User: How does a binder cover a greasy patch of leucine and phenylalanine while satisfying the arginines and glutamates around it? That is the problem posed by this site on a plasmid stabilization protein from Hyphomicrobiales.

Target: MPYELFYSAKALSDLEAILNHVALDSPRQARRWVAAIERRCALLCEFPELGVERSDVSPGLRIFPYRRAVIAYRIQMTRVRIVRVFYGGQDYSVLMEI

Starting minibinder, 88 residues: MSFFNMSRKEFIAMARRLLARLRRRPNGSPEVEAFLEALIDSVGDPEAFRRNFLAFLRAYDAIEPSDEAEEDLEKIIEYFLQERRENQ

Predicted starting complex, target first:
């Protein structure tokens, strides 16, 4: 049974911010980059344990780094929920706040 | 939205192009090359293909690829996701 992919509202805003930020230099590159991140999110449905568990940051949190992005997600029943997408080397442990 | 639809023959040709690129790297990439060869050889076997895809992806993420290699990787990922969708 495959996992279903869901994006939180904050994760969607993160992707939009990445798109807008990179588009200042190259709109085409921004679209390719966001699409690559989205493909990585889809891979987490095939390999939900691909990311590293960081329950020390927040209960059930998993992190999947991809180049300059860090995809933060949780596994909820048969769903992979993307909770945040951090970009530019941000310290996600501080930004997740518990 | 693109209607991505790569045939198996097209995938094999593209994957062999990436393999040739990896073999020309100054420092070599023997682990990622081996997993890519295994991926190509398993294209008709869904369970082996899935297993080899994960091994390939992990080895690939440990190197610093060129922009051309990244474009090929993204197509390999799209092919994998297409195959998973069609074999459901």
């Amino acid at each position: 049974m495959p996992y279903e992919l869901f994006y939180s509202a904050k994760a969607l805003s993160d992707l939009e911010a990445i798109l807008n930020h990179v588009a200042l230099d190259s709109p085409r590159q921004a679209r390719r980059w966001v699409a690559a991140i989205e493909r990585r999110c889809a891979l987490l449905c095939e390999f939900p344990e691909l990311g590293v568990e960081r329950s020390d940051v927040s209960p059930g949190l998993r992190i999947f780094p991809y180049r300059r992005a860090v995809i933060a997600y949780r596994i909820q029943m048969t769903r992979v929920r993307i909770v945040r997408v951090f970009y530019g080397g941000q310290d996600y442990s501080v930004l997740m706040e518990i | 939205m693109s209607f991505f639809n790569m045939s198996r023959k097209e995938f094999i040709a593209m994957a062999r192009r990436l393999l040739a690129r990896l073999r020309r790297r100054p420092n070599g990439s023997p682990e990622v090359e081996a997993f890519l060869e295994a991926l190509i050889d398993s294209v008709g076997d869904p369970e082996a293909f899935r297993r080899n895809f994960l091994a390939f992806l992990r080895a690939y993420d440990a190197i610093e690829p060129s922009d051309e290699a990244e474009e090929d990787l993204e197509k390999i990922i799209e092919y994998f996701l297409q195959e998973r969708r069609e074999n459901q």

Reply: The starting binder relies on its third and fourth helices. Its Phe53, Leu54, Ile77, Phe80 and Leu81 cover the patch around target Leu43 and Phe47. Its Arg50 and Arg84 pair with target Glu46, and its glutamates meet the target's arginines. All structures and outcomes here are computed predictions, not measurements.

User: Would Asn5Arg + Pro65Ala + Glu71Asp be a step backward in the first round?

Reply: No, a predicted step forward, and it becomes the running best. Binder positions 5 and 65 lie in loops, without lasting target contact before or after. Shortening Glu71 in helix 4 loses its salt bridge to target Arg39's neighbour along the helix face, Arg32, while Arg39 now rests against binder Leu81 instead of Glu78. These contacts do not explain the gain.

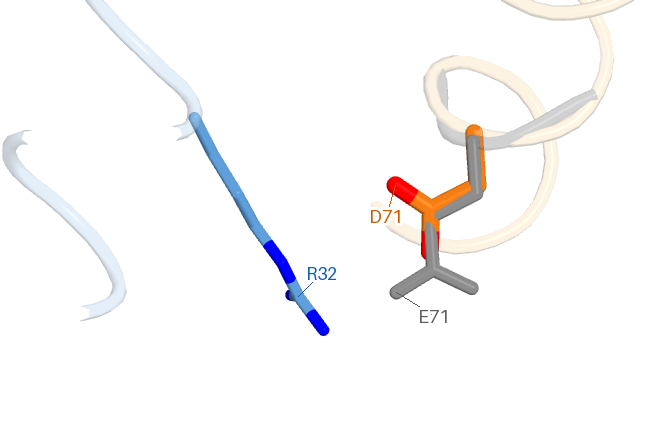
Glu71Asp, with the old side chain in gray, the new one in orange and target Arg32 in blue. Each close-up shows one of several predicted models, with close polar atoms joined by dashes; a bond that most other predictions lack is treated as absent in the text.

User: What's the binding outcome of Phe53Ala + Arg58His + Glu70Gln?

Reply: A large predicted reduction, with no reliable placement of the binder. Phe53 covered target Leu43 and Phe47, whereas binder Arg58 and Glu70 only grazed the target. Losing the ring is a plausible cause, though it is not tested alone.

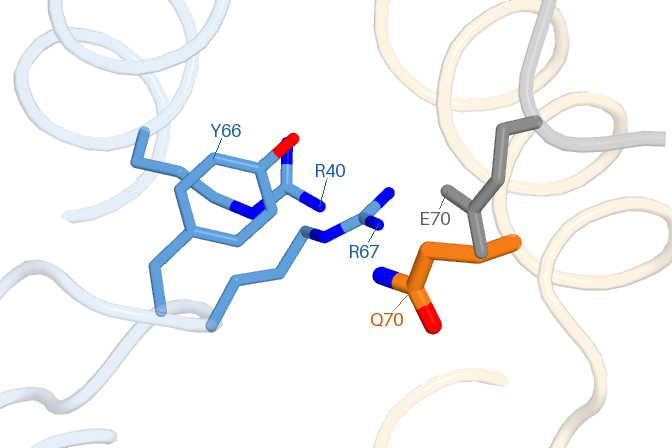
Glu70Gln with target Arg40, Tyr66 and Arg67.

User: Quick sanity check on Glu78Gln + Phe80Tyr + Arg84His: gain, loss, or wash?

Reply: A heavy predicted loss, leaving the complex uncertain. In helix 4, Phe80 lay against target Leu43, Glu46 and Phe47, Arg84 paired with Glu46, and Glu78 brushed target Arg39. Adding a hydroxyl at the greasy patch while removing a neighbouring charge may be costly.

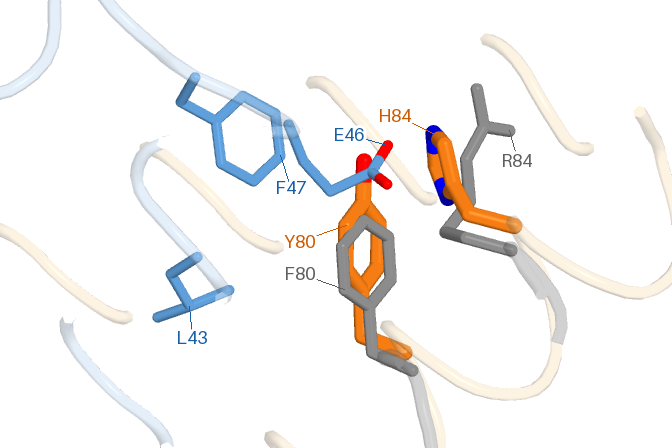
Phe80Tyr + Arg84His with target Leu43, Glu46 and Phe47.

User: Is Leu54Phe + Glu78Arg + Leu81Pro a poorer binder than the running best?

Reply: Yes, far poorer in the prediction, which settles on no arrangement. Leu54 touched target Phe47, and Leu81 touched target Arg39, Ala42 and Leu43. Proline could disrupt helix 4, and an arginine at 78 could repel Arg39.

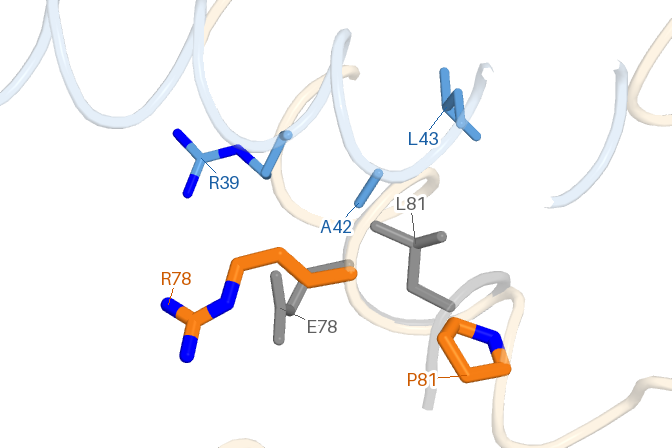
Leu81Pro + Glu78Arg, overlaid on the earlier design's pose, with target Arg39, Ala42 and Leu43.

User: Is complex formation favoured or disfavoured by Leu57Phe + Glu74Leu + Glu78Asp?

Reply: Favoured in the prediction, and these edits are carried forward. In helix 3, Leu57 hardly reached target Leu43 and Leu50; phenylalanine settles against both and against target Phe64. Leu74 gives up glutamate's salt bridges to target Arg39 and Arg40 and its hydrogen bond to Tyr66, but still lies against Ala36 and Arg39. Binder Asp78 now pairs with Arg39, which binder Ser2 and Phe3 also reach as Leu81 lets go, and binder Asp61 pairs with Arg40. Fuller hydrophobic coverage with the arginines still satisfied may explain the gain.

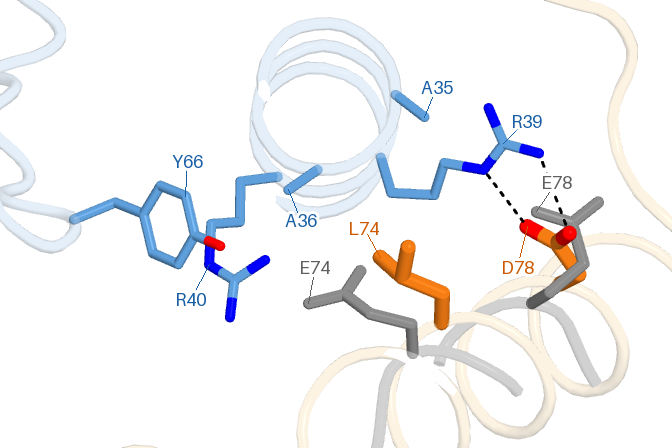
Glu74Leu + Glu78Asp with target Ala35, Ala36, Arg39, Arg40 and Tyr66.

User: Assume Gly44Asp + Ile76Val + Gln88Arg were introduced. Is binding predicted to drop?

Reply: No, it is predicted to stay about level, so the running best stands. Binder positions 44 and 76 make no steady contact either way, and the terminal residue skims target Pro2 as glutamine or arginine.

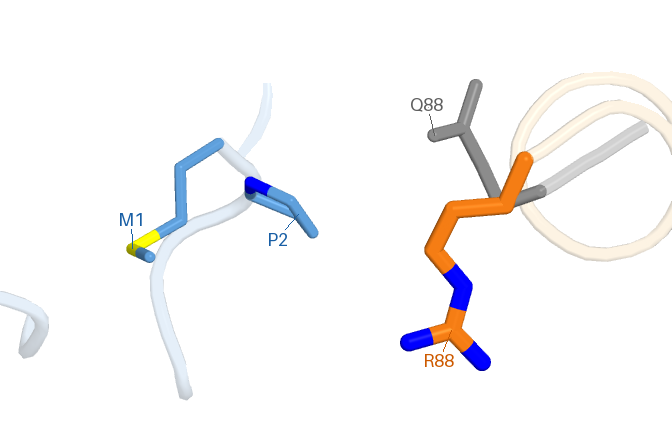
Gln88Arg with target Met1 and Pro2.

User: Would Phe53Tyr + Leu73Ile + Phe80Trp set this binder back?

Reply: Yes, predicted binding worsens sharply, and no dependable complex emerges. Both phenylalanines sat on target Leu43 and Phe47, while Leu73 just reached target Arg40. The patch may have little room for larger, more polar rings.

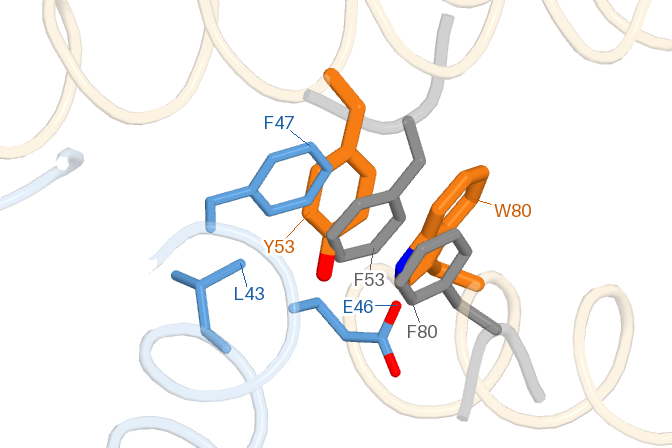
Phe80Trp + Phe53Tyr with target Leu43, Glu46 and Phe47.

User: What does Phe57Val + Arg58Leu + Leu81Phe do to binding?

Reply: A large reduction is predicted. Val57 only grazes target Leu43, giving up the ring's reach to Leu50 and Phe64, while Leu58 keeps contact with Leu50. Phe81 adds target Glu46, but binder Phe80 slips off Leu43. Poorer coverage of the patch is the likely cost.

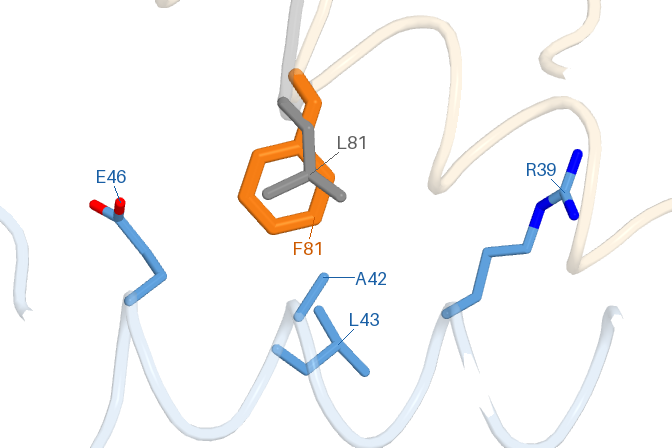
Leu81Phe with target Arg39, Ala42, Leu43 and Glu46.

User: Phe4Tyr + Arg58Leu + Leu73Tyr: gain, loss, or wash?

Reply: A large computed loss. Tyr73 leans on target Arg40 more than leucine did, but Leu58 nearly leaves target Leu50, and Tyr4 loses a faint touch on target Arg39. Binder Ser2, Asp67 and Glu70 also lose contacts, so the damage may be spread around the rim.

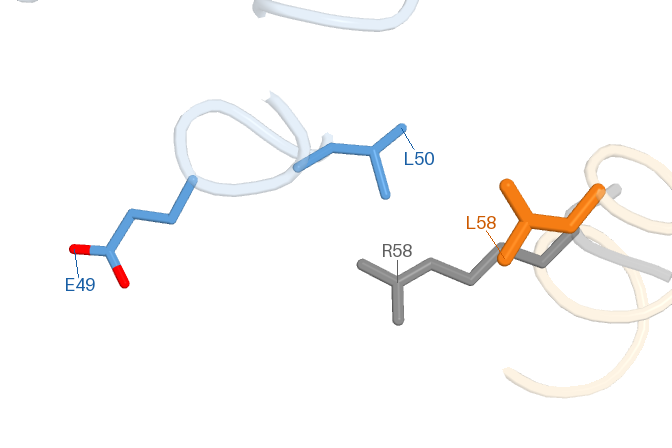
Arg58Leu with target Glu49 and Leu50.

User: Does Glu70Ile + Asp71Glu + Asp78Gln bind more poorly than the running best?

Reply: Yes, much more poorly by prediction, with its position unresolved. In the running best, Glu70 pairs with target Arg40 and hydrogen-bonds to Tyr66, while Asp71 and Asp78 pair with target Arg32 and Arg39. Removing charge at 70 and 78 probably leaves this basic stretch poorly matched.

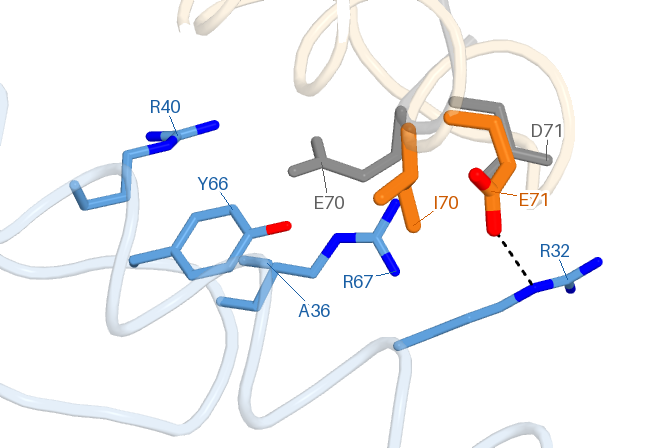
Glu70Ile + Asp71Glu with target Arg32, Ala36, Arg40, Tyr66 and Arg67.

User: Does Ile77Met + Phe80Asp + Gln88Leu favour or disfavour the complex?

Reply: It is predicted to disfavour it strongly, and no trustworthy structure results. Ile77 rested on target Arg39 and Leu43, and Gln88 was peripheral. Aspartate at 80 would replace a ring on the greasy patch with a charge beside target Glu46, a likely mismatch.

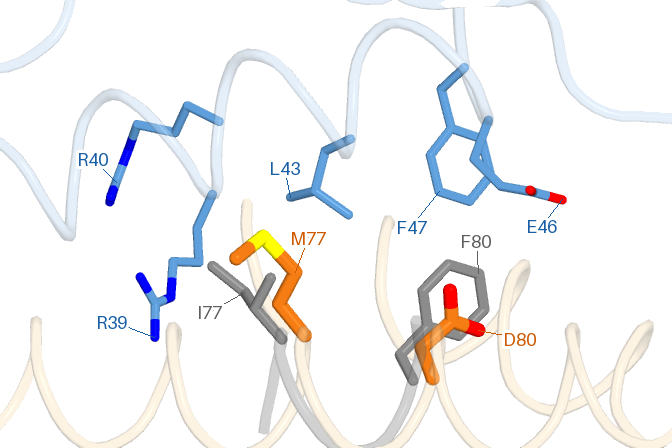
Phe80Asp + Ile77Met, overlaid on the earlier design's pose, with target Arg39, Arg40, Leu43, Glu46 and Phe47.

User: Suppose Arg50Leu + Arg58Tyr + Asp71Gln were made. Is binding expected to fall?

Reply: Yes, it is expected to fall steeply. Binder Leu50 keeps contact with target Phe47 but loses arginine's salt bridge and backbone hydrogen bond to Glu46. Gln71 loses the charge pairing with target Arg32. Tyr58 still meets target Leu50, though binder Phe57 no longer does. Nonpolar contact seems a poor substitute for those polar links.

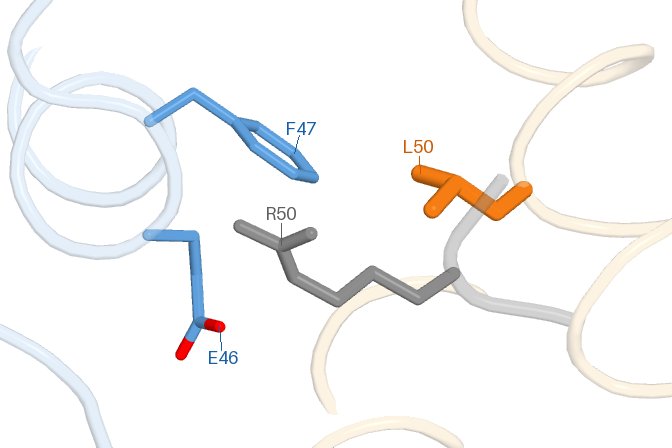
Arg50Leu with target Glu46 and Phe47.

User: Would Phe4Met + Phe80Tyr + Leu81Asp be a step backward?

Reply: Yes, modelled binding worsens greatly. Tyr80 hydrogen-bonds to target Glu46 but leaves Leu43, and Asp81 abandons leucine's place on target Ala42 and Leu43. The binder's first loop, including position 4, loses touch with target Arg39. A new hydrogen bond apparently cannot repay so much lost packing.

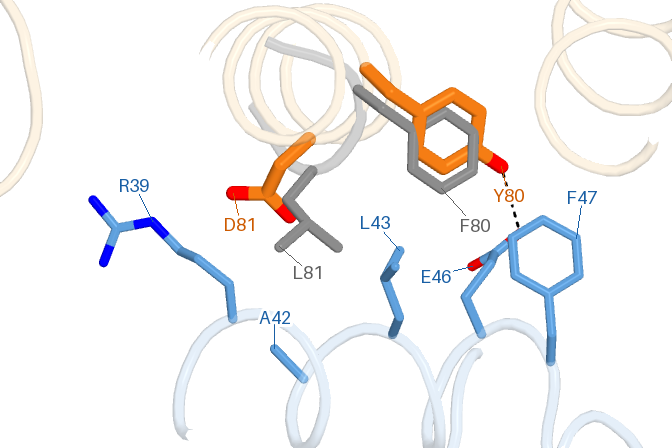
Phe80Tyr + Leu81Asp with target Arg39, Ala42, Leu43, Glu46 and Phe47.

User: What's the outcome of a round with Arg50Val + Asp71Tyr + Arg84His?

Reply: A large reduction in predicted binding. Val50 still touches target Phe47, Tyr71 lies against target Arg32, and His84 hydrogen-bonds to target Glu46, but each has lost a salt bridge. Binder Arg85 pairs with Glu46 instead, seemingly without making up the difference.

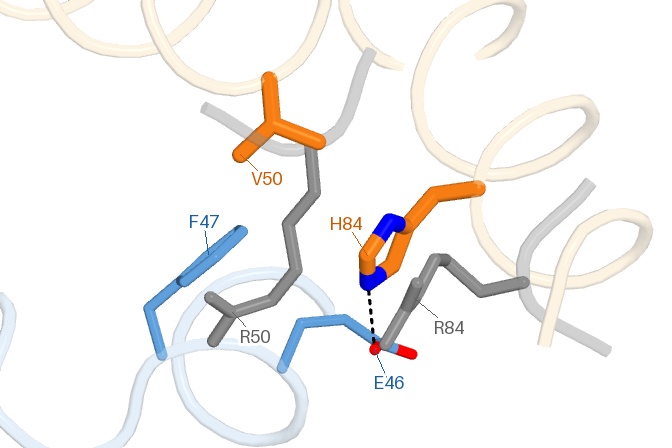
Arg50Val + Arg84His with target Glu46 and Phe47.

User: Quick check on Asn27Pro + Phe57Tyr + Lys75Glu: gain, loss, or wash?

Reply: A predicted loss. Tyr57 gains a hydrogen bond to target Arg40 and keeps Leu43 and Phe64, but leaves target Leu50, while binder Ser2 and Phe3 leave Arg39. The hydroxyl may pull the ring aside, though positions 27 and 75, outside the interface, could matter through the fold.

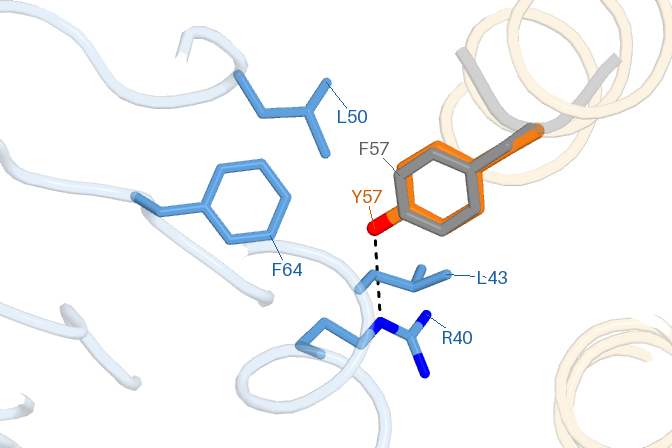
Phe57Tyr with target Arg40, Leu43, Leu50 and Phe64.

User: Is Asp61Gln + Leu81Phe + Arg84Met a poorer binder than the running best?

Reply: No, it is predicted to be about equivalent, and is not kept. Gln61 trades a salt bridge to target Arg40 for a hydrogen bond and touches Phe64. Phe81 covers target Ala42 and Leu43 as leucine did. Met84 loses target Glu46, so that salt bridge is perhaps dispensable, or compensated here.

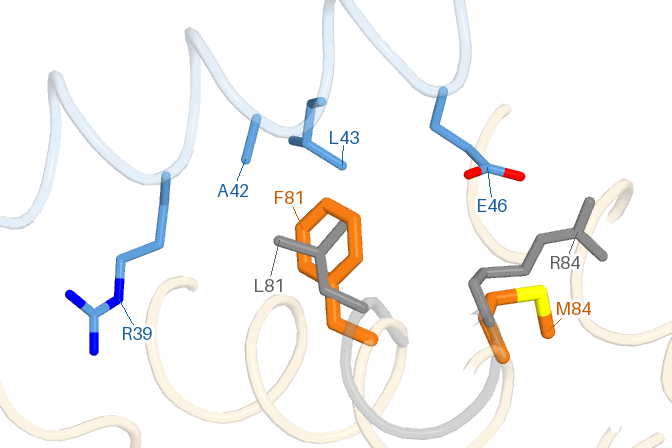
Leu81Phe + Arg84Met with target Arg39, Ala42, Leu43 and Glu46.

User: Is the complex favoured or disfavoured by Arg58Asp + Glu70Asp + Leu81Phe?

Reply: Strongly disfavoured in the prediction, with no clear docking arrangement. Phe81 was tolerated in the previous round, which casts suspicion on the other edits. Aspartate may be too short to replace Arg58 against target Leu50, or Glu70 against target Arg40 and Tyr66.

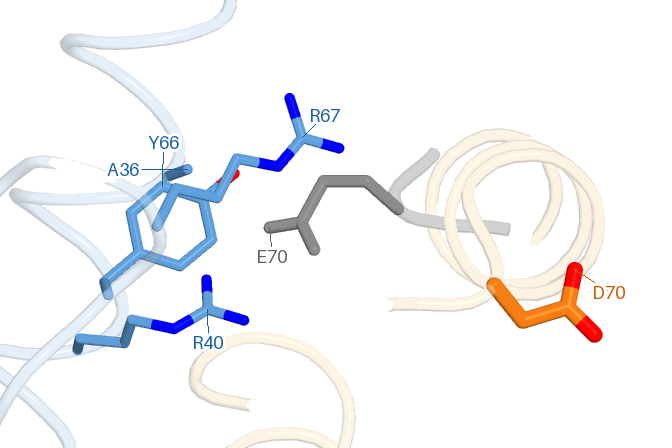
Glu70Asp, overlaid on the earlier design's pose, with target Ala36, Arg40, Tyr66 and Arg67.

User: Which design is best overall?

Reply: The fifth round's, predicted to bind far better than the start. It carries Asn5Arg + Leu57Phe + Pro65Ala + Glu71Asp + Glu74Leu + Glu78Asp.

Final sequence: MSFFRMSRKEFIAMARRLLARLRRRPNGSPEVEAFLEALIDSVGDPEAFRRNFLAFFRAYDAIEASDEAEDDLLKIIDYFLQERRENQ

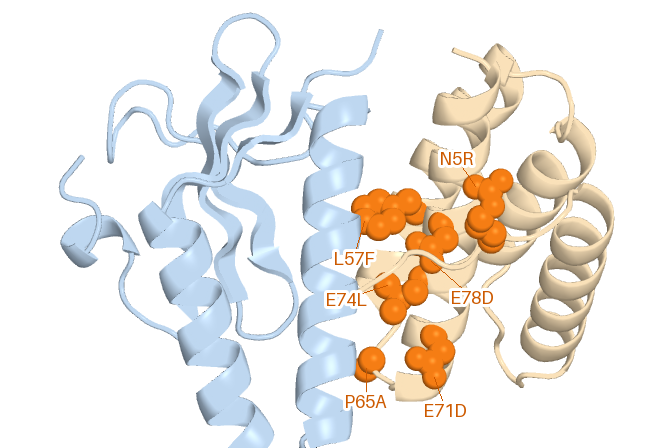
The final complex, with the target in pale blue, the binder in pale orange and side chains that differ from the start as orange spheres.

User: So what does this target want from a binder?

Reply: The predictions favour a hydrophobic centre over target Leu43, Phe47, Leu50 and Phe64, with phenylalanine at binder positions 53, 57 and 80, flanked by nonpolar side chains at 54, 74, 77 and 81. Around it they favour binder Arg50 against target Glu46, a long Arg58 beside target Leu50, and acids at 67, 70, 71 and 78 facing the target's arginines. Binder positions 61, 81 and 84 appear to allow some variation.

Because the edits came in groups, each preference is an inference. With that caution, the predictions argue against shrinking the central rings, adding hydroxyls or charges to the hydrophobic centre, putting proline in helix 4, or stripping the charges from binder positions 50, 70, 71 and 78.